The target is a SAP domain-containing protein from Helobdella robusta.

Target sequence: MSKLCGLNVVQLREELQKRSLVTSGNKEVLVARLREALIDEGKNPDEFKFDGADEDNEISTGTFTTAKMKELLLSMSTEMKQIKEQSEQQSERQTEELKQIKEQSEQQSERQSER

Starting binder sequence: SPELEEEIREALRENMKVARDIMKLFAKQGMYYAVEEGAETYDLMKEAEDNPEDPDLLDKTIESLKDLVPLFKEALAELIAAQAANN

Predicted structure:
């Protein structure tokens, strides 16, 4: 069981590959890239354990630890980023469709005026 | 633990930023009920950011976020369906 600073280049590249990230670069580059990825996932890079470790550190039933609350916040941020991306795609699609409708209407009006 | 409290504030800021961006997109497309619901959760997140050591406030904020995420998904699905029906 290894923390980020204990991983070799092969292990670093495997972890980056799991996350669909670029695996090129020296060890320092790979460590920095994986560190950023862990932060984006809502994990503490200095305490995260790669060999099957989990975050099942709840102390009492029916309440959330502060660490669990942070995990939930970051998980929700990830879901909302996906919603934002889909909302952006939807907005862009609608704008393009309105542009095409406007151009067709202008062409139709122009042809009628020429008659 | 001050480090964990700062991490909570950062997570709240990230959620606030993304929620605000989504609300702007929904407002542009006329989905005002989702903007109004999002504003309520946004205010809770801002209050929790100012008081990260308050577990009751943080718990309330997380519960509000848990409701907001599926609401945003449903609102987006409604916009997509409405546009497809008009095509």
């Amino acid at each position: 069981m290894s923390k980020l600073c204990g991983l070799n280049v092969v292990q670093l590249r495997e972890e980056l590959q799991k996350r669909s990230l670029v695996t090129s670069g020296n060890k320092e580059v790979l460590v920095a890239r994986l560190r950023e990825a862990l932060i984006d996932e809502g994990k503490n890079p200095d305490e995260f354990k790669f060999d099957g470790a989990d975050e099942d550190n709840e102390i009492s039933t029916g309440t959330f630890t502060t660490a669990k609350m942070k995990e939930l916040l970051l998980s929700m941020s990830t879901e909302m980023k996906q919603i934002k991306e889909q909302s952006e795609q939807q907005s862009e699609r609608q704008t393009e469709e309105l542009k095409q409708i406007k151009e067709q209407s202008e062409q139709q009006s122009e042809r009628q005026s020429e008659r | 633990s001050p480090e964990l409290e700062e991490e909570i504030r950062e997570a709240l800021r990230e959620n606030m930023k993304v929620a605000r961006d989504i609300m702007k997109l929904f407002a542009k497309q006329g989905m005002y009920y989702a903007v109004e619901e999002g504003a309520e959760t946004y205010d809770l997140m801002k209050e929790a950011e100012d008081n990260p050591e308050d577990p009751d406030l943080l718990d309330k904020t997380i519960e509000s976020l848990k409701d907001l995420v599926p609401l945003f998904k449903e609102a987006l699905a409604e916009l997509i369906a409405a546009q497809a029906a008009n095509n």

All structures and outcomes here are computed, with each mutation judged by how a model rates the predicted interface, and nothing is measured.

What does D21N+F26K+Q29I do to the starting binder, the first parent? In its first helix, Asp21 forms a salt bridge with target Lys84, Phe26 grazes target Ser87, and Gln29 rests against target Ser91.

Result: The variant ranks worse and is dropped. Its placement is too uncertain to read contacts from. Losing the charge opposite Lys84 may contribute, but no mutation is tested alone.

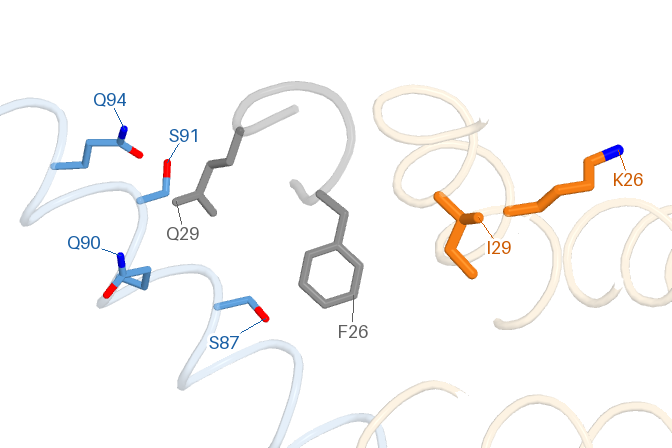
Q29I and F26K overlaid on the parent's pose near target Ser87, Gln90, Ser91 and Gln94, with old side chains gray, new ones orange and target residues blue. Here and below, any dashes link polar atoms that lie close in one sampled model; the discussion ignores those that don't recur across predictions.

How does L4K+I22Q+L65V fare? Binder Leu4 touches target Thr66 and Ala67, Ile22 meets target Met80, Ile83 and Lys84, and Leu65, in the binder's third helix, meets target Met76.

Result: It ranks about level, and the parent stays. Lys4 keeps Thr66 and Val65 keeps Met76. Gln22 leaves Met80 but hydrogen-bonds to Ser87 and the Lys84 backbone, perhaps offsetting the lost packing.

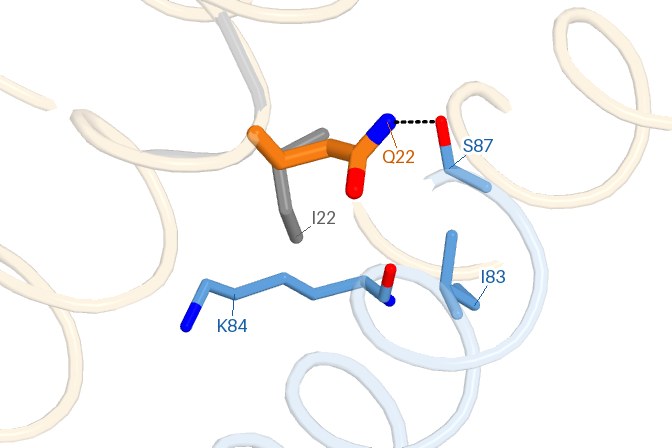
I22Q with target Ile83, Lys84 and Ser87.

What about K66M, where the binder's lysine lies against target Met76?

Result: It scores far above the parent and replaces it. Met66 also touches Met76, so contacts alone do not explain the gain. An uncharged, flexible chain plausibly suits this nonpolar neighbor better than a charged one.

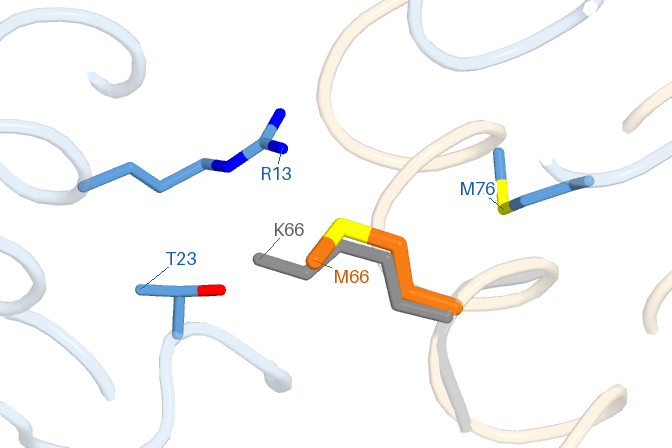
K66M with target Arg13, Thr23 and Met76.

What follows from Q83H? Near the end of the binder's third helix, Gln83 hydrogen-bonds to target Gln90 and Glu97 and touches target Gln94.

Result: The ranking hardly moves, and the mutation is not kept. His83 retains the Glu97 bond and lies against Gln90 and Gln94, apparently filling much the same polar role.

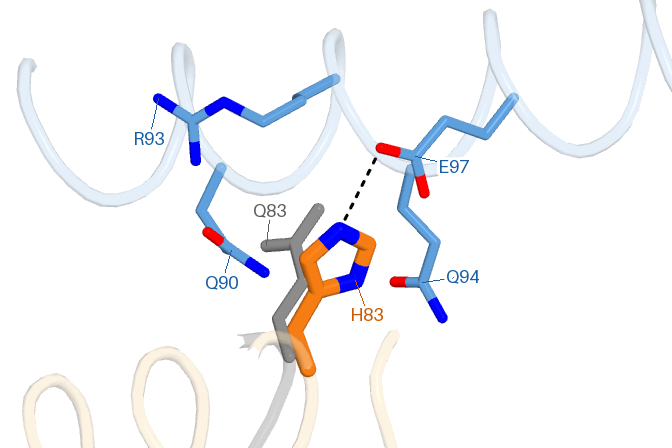
Q83H with target Gln90, Arg93, Gln94 and Glu97.

How does L12M+I62V+I80F compare? Binder Leu12 touches target Leu73, Ile62 sits among target Met69, Leu72 and Leu73, and Ile80 meets target Gln90.

Result: It falls far below the parent and is discarded. The new residues keep those partners and Val62 adds target Phe64, but binder Ile8 loses Leu73 and binder Gln29 loses a hydrogen bond to Gln90. Altered shapes may disturb the fit, though the cause is not isolated.

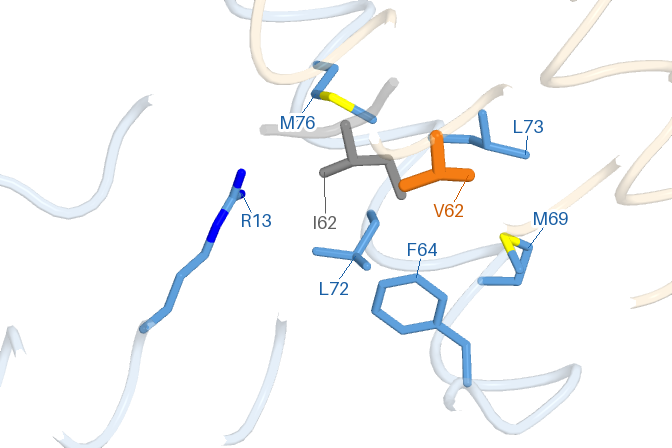
I62V with target Arg13, Phe64, Met69, Leu72, Leu73 and Met76.

What happens with L76F, where the binder's leucine lies along target Gln86, Ser87 and Gln90?

Result: The design ranks far worse, so Leu76 stays. The model cannot place this variant reliably. A rigid ring may be too bulky this close to the target helix.

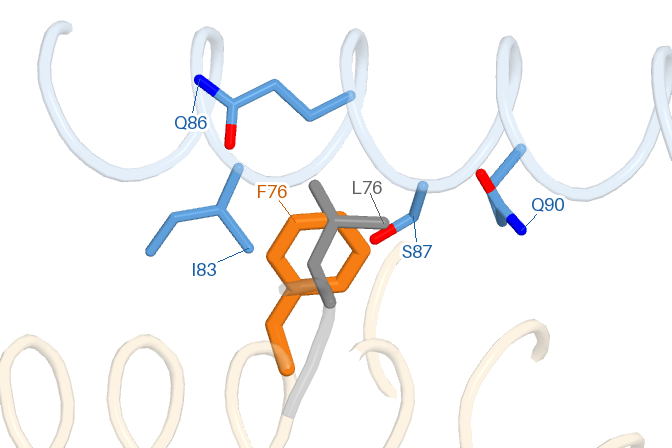
L76F with target Ile83, Gln86, Ser87 and Gln90.

Where does A19M+L25I+I62L land? Binder Ala19 touches target Met80, Leu25 meets target Ser87 and Glu88, and Ile62 contacts target Met69, Leu72 and Leu73.

Result: It lands below the parent and is dropped. Each position keeps its partners, while Met80 loses binder Asn15 and Leu65 and gains binder Leu68. The larger Met19 or the differently branched Leu62 could be shifting the packing.

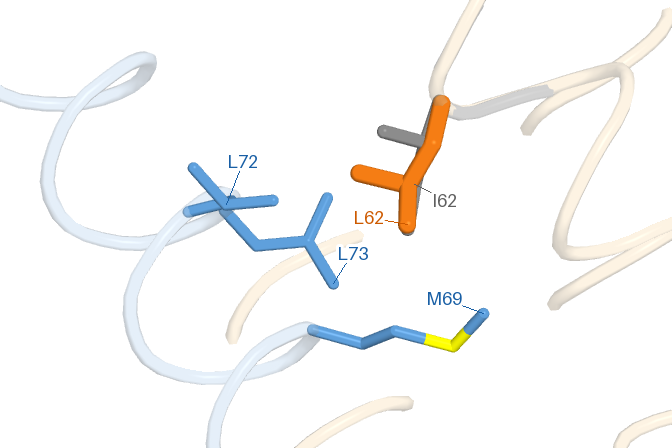
I62L with target Met69, Leu72 and Leu73.

What is the effect of A11F, where the alanine in the binder's first helix touches target Leu73?

Result: It scores far below the parent, which stays. Phe11 reaches target Lys70, Leu73 and Leu74, but binder Ile8 loses Lys70, and binder Asn15 and Ala19 lose Met80. The ring probably wedges the helices apart.

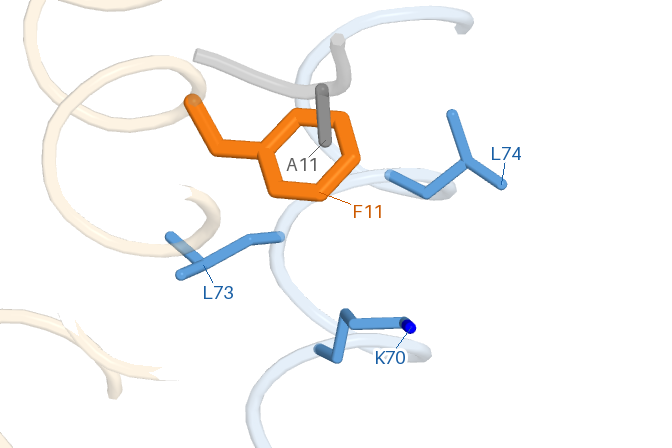
A11F with target Lys70, Leu73 and Leu74.

How about E14N+L25E+D67N? Binder Glu14 forms a salt bridge with target Lys81, Leu25 rests on target Ser87 and Glu88, and Asp67 has no consistent target partner.

Result: This set ranks far worse and is discarded. Asn14 only brushes target Ser77, Glu25 trades its packing for a hydrogen bond to target Ser91, and Asn67 remains unengaged. Placing a negative charge near Glu88 is one possible cause.

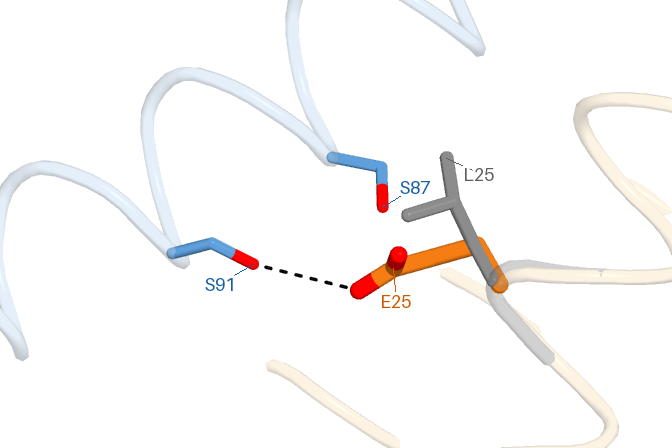
L25E with target Ser87 and Ser91.

What comes of Q29H+P55I+V69I? Binder Gln29 hydrogen-bonds to target Gln90, Pro55 grazes target Met69, and Val69 touches target Met76, Glu79 and Met80.

Result: The variant ranks better and becomes the parent. His29 hydrogen-bonds to target Ser91 and Gln94, Ile55 settles against Met69, and Ile69 keeps the valine's partners. Binder Asp56 also gains a salt bridge with target Lys27 and a bond to the target's Val9 backbone. Fuller packing and new polar links may both help, though the credit cannot be divided.

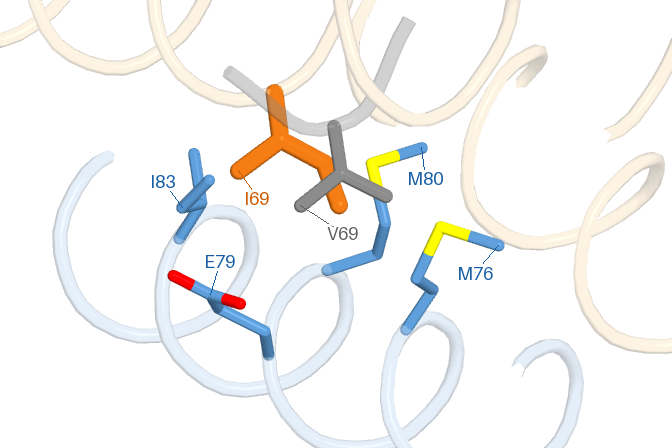
V69I with target Met76, Glu79, Met80 and Ile83.

What does F26M+L65Q+I80L bring? Binder Phe26 skims target Ser87, Leu65 touches target Met76, and Ile80 meets target Gln90.

Result: It scores about even with the parent and is not adopted. Met26 remains marginal, Gln65 touches Met76 and Met80, and Leu80 keeps Gln90. These positions seem to allow some variety.

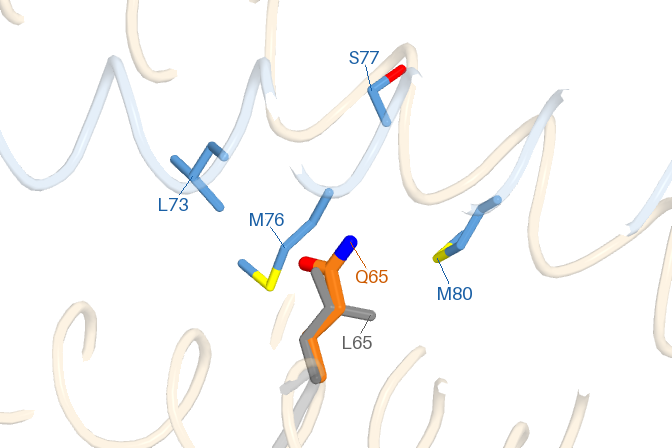
L65Q with target Leu73, Met76, Ser77 and Met80.

How does I62W turn out, with the binder's isoleucine now against target Met69, Leu73 and Met76?

Result: It ranks far worse, and Ile62 stays. Trp62 keeps Met69 and Met76 but exchanges Leu73 for Leu72. Since the sets containing valine or leucine here also fell, this patch probably favors isoleucine's shape over greasiness alone.

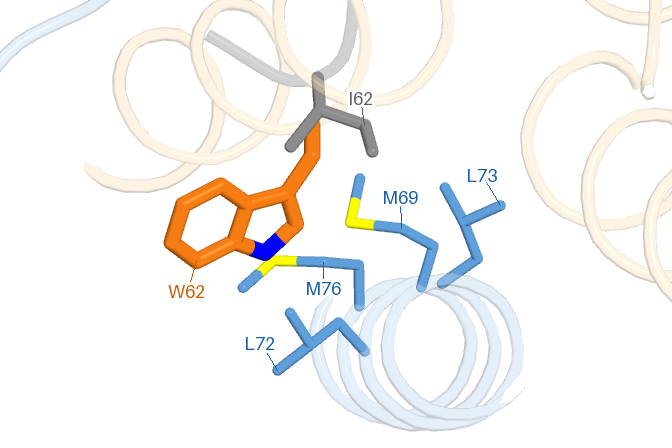
I62W with target Met69, Leu72, Leu73 and Met76.

What does Q83H do in the present parent, whose Gln83 hydrogen-bonds to target Gln90 and Glu97 and also touches target Arg93 and Gln94?

Result: Again the ranking is essentially unchanged, and the parent stays. His83 preserves both bonds and the Gln94 contact but loses Arg93, making it a likely near equivalent.

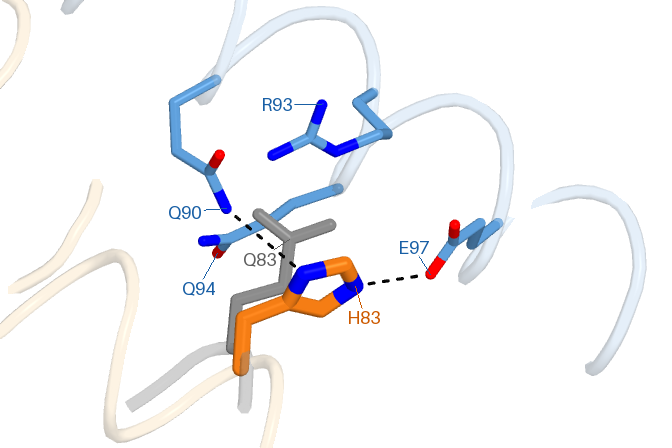
Q83H with target Gln90, Arg93, Gln94 and Glu97.

And L25I+E63D+Q83H? Binder Leu25 lies against target Ser87 and Glu88, Glu63 brushes target Gly25 and Asn26, and Gln83 bonds to target Gln90 and Glu97.

Result: Together they score above the parent and are carried forward. Ile25 and His83 keep their predecessors' partners, while Asp63 touches target Lys27 and hydrogen-bonds to its backbone. Binder Asp59 engages target Asn8 and Val9 as binder Asp56 lets go. The shorter acid may fit this region better, though only Q83H has been tested alone, with no clear effect.

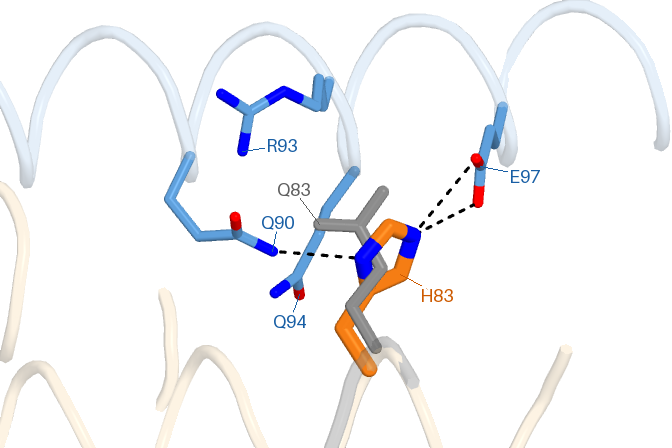
Q83H with target Gln90, Arg93, Gln94 and Glu97.

How does L4F perform, where the binder's leucine touches target Thr66, Ala67 and Lys70?

Result: It ranks worse and is dropped. Phe4 has the same partners, while distant binder Asn87 loses its bond to target Glu97. Contacts explain little here, but because a set containing lysine was tolerated, the ring's rigid bulk is suspect.

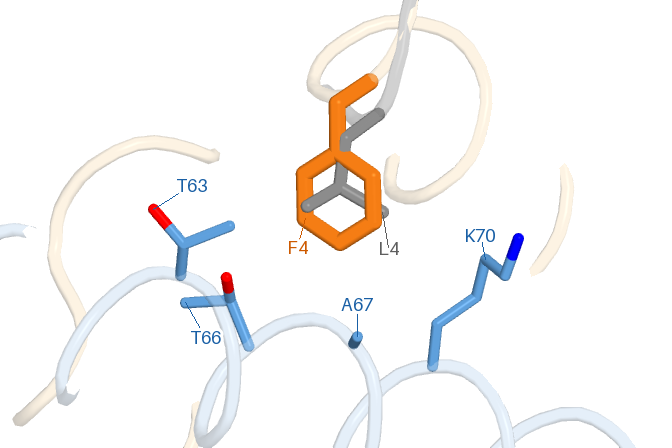
L4F with target Thr63, Thr66, Ala67 and Lys70.

What changes with I25V, where the binder's isoleucine rests on target Ser87 and Glu88?

Result: The variant ranks alongside the parent, which stays. Val25 keeps both contacts, so a smaller branched chain seems sufficient, although binder Asp21 now sits near the like-charged Glu88.

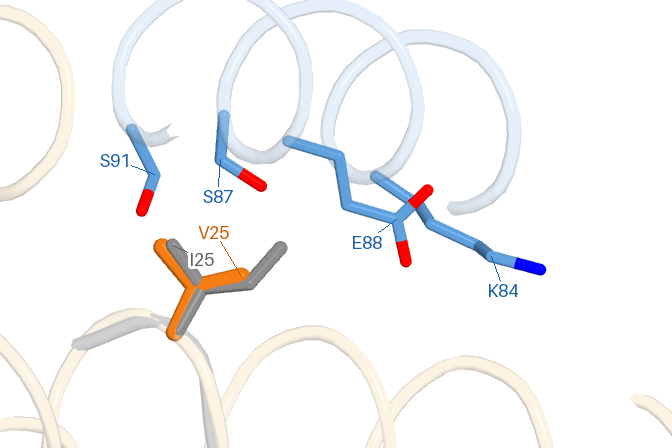
I25V with target Lys84, Ser87, Glu88 and Ser91.

What about E14W, which replaces the binder glutamate paired with target Lys81?

Result: It scores about the same and is not kept. Trp14 finds no consistent partner, and binder Val18 loses Lys81. This salt bridge appears dispensable, so its loss alone is unlikely to explain the fall of E14N+L25E+D67N.

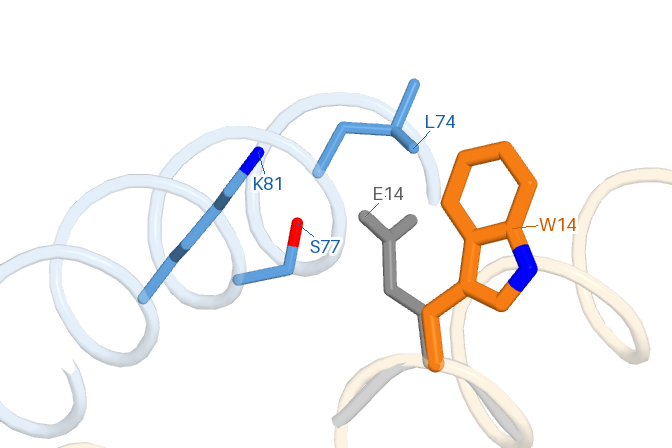
E14W with target Leu74, Ser77 and Lys81.

Where does L79V rank? Binder Leu79 touches target Gln90 and Gln94 and hydrogen-bonds to Gln94 through its backbone.

Result: The step makes little difference, and the parent stands. Val79 keeps the backbone bond but loses the packing, and binder His83 loses its bond to Gln90. These contacts probably contribute little.

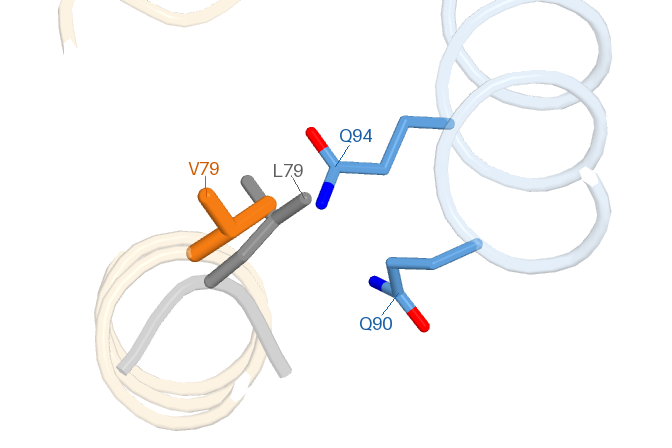
L79V with target Gln90 and Gln94.

The best design carries L25I+Q29H+P55I+E63D+K66M+V69I+Q83H. It ranks far better than the start, and its interface is predicted with confidence.

Final binder sequence: SPELEEEIREALRENMKVARDIMKIFAKHGMYYAVEEGAETYDLMKEAEDNPEDIDLLDKTIDSLMDLIPLFKEALAELIAAHAANN

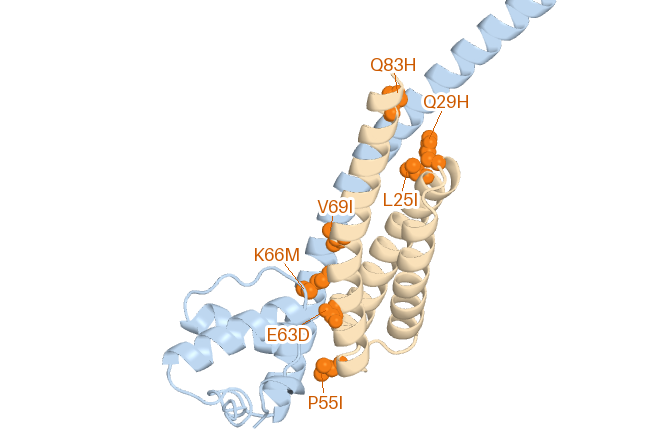
The whole final complex, with the target pale blue, the binder pale orange and the changed side chains as orange spheres.

What does this target want from a binder? The predictions favor two helices covering its nonpolar strip of Met69, Leu72, Leu73, Met76, Met80 and Ile83, chiefly through binder Leu12, Ile22, Ile55, Ile62, Met66, Ile69 and Phe72. Methionine in place of lysine at 66 is the clearest gain, and in the final model it touches target Val9, Asn26 and Leu72. The predictions also favor a small residue at binder position 11, isoleucine at 62, leucine at 76 and a modest aliphatic chain at 25.

Polar binder residues suit the edges, though their individual worth is less certain. Asp59, Asp63 and Asp67 meet target Asn26 and Lys27, Asp21 pairs with target Lys84, His29 bonds to target Ser91, and histidine or glutamine at 83 reaches target Glu97. Binder positions 14, 65 and 79 look more forgiving. The predictions disfavor aromatic rings at binder positions 4, 11, 62 and 76, and possibly an acid at 25.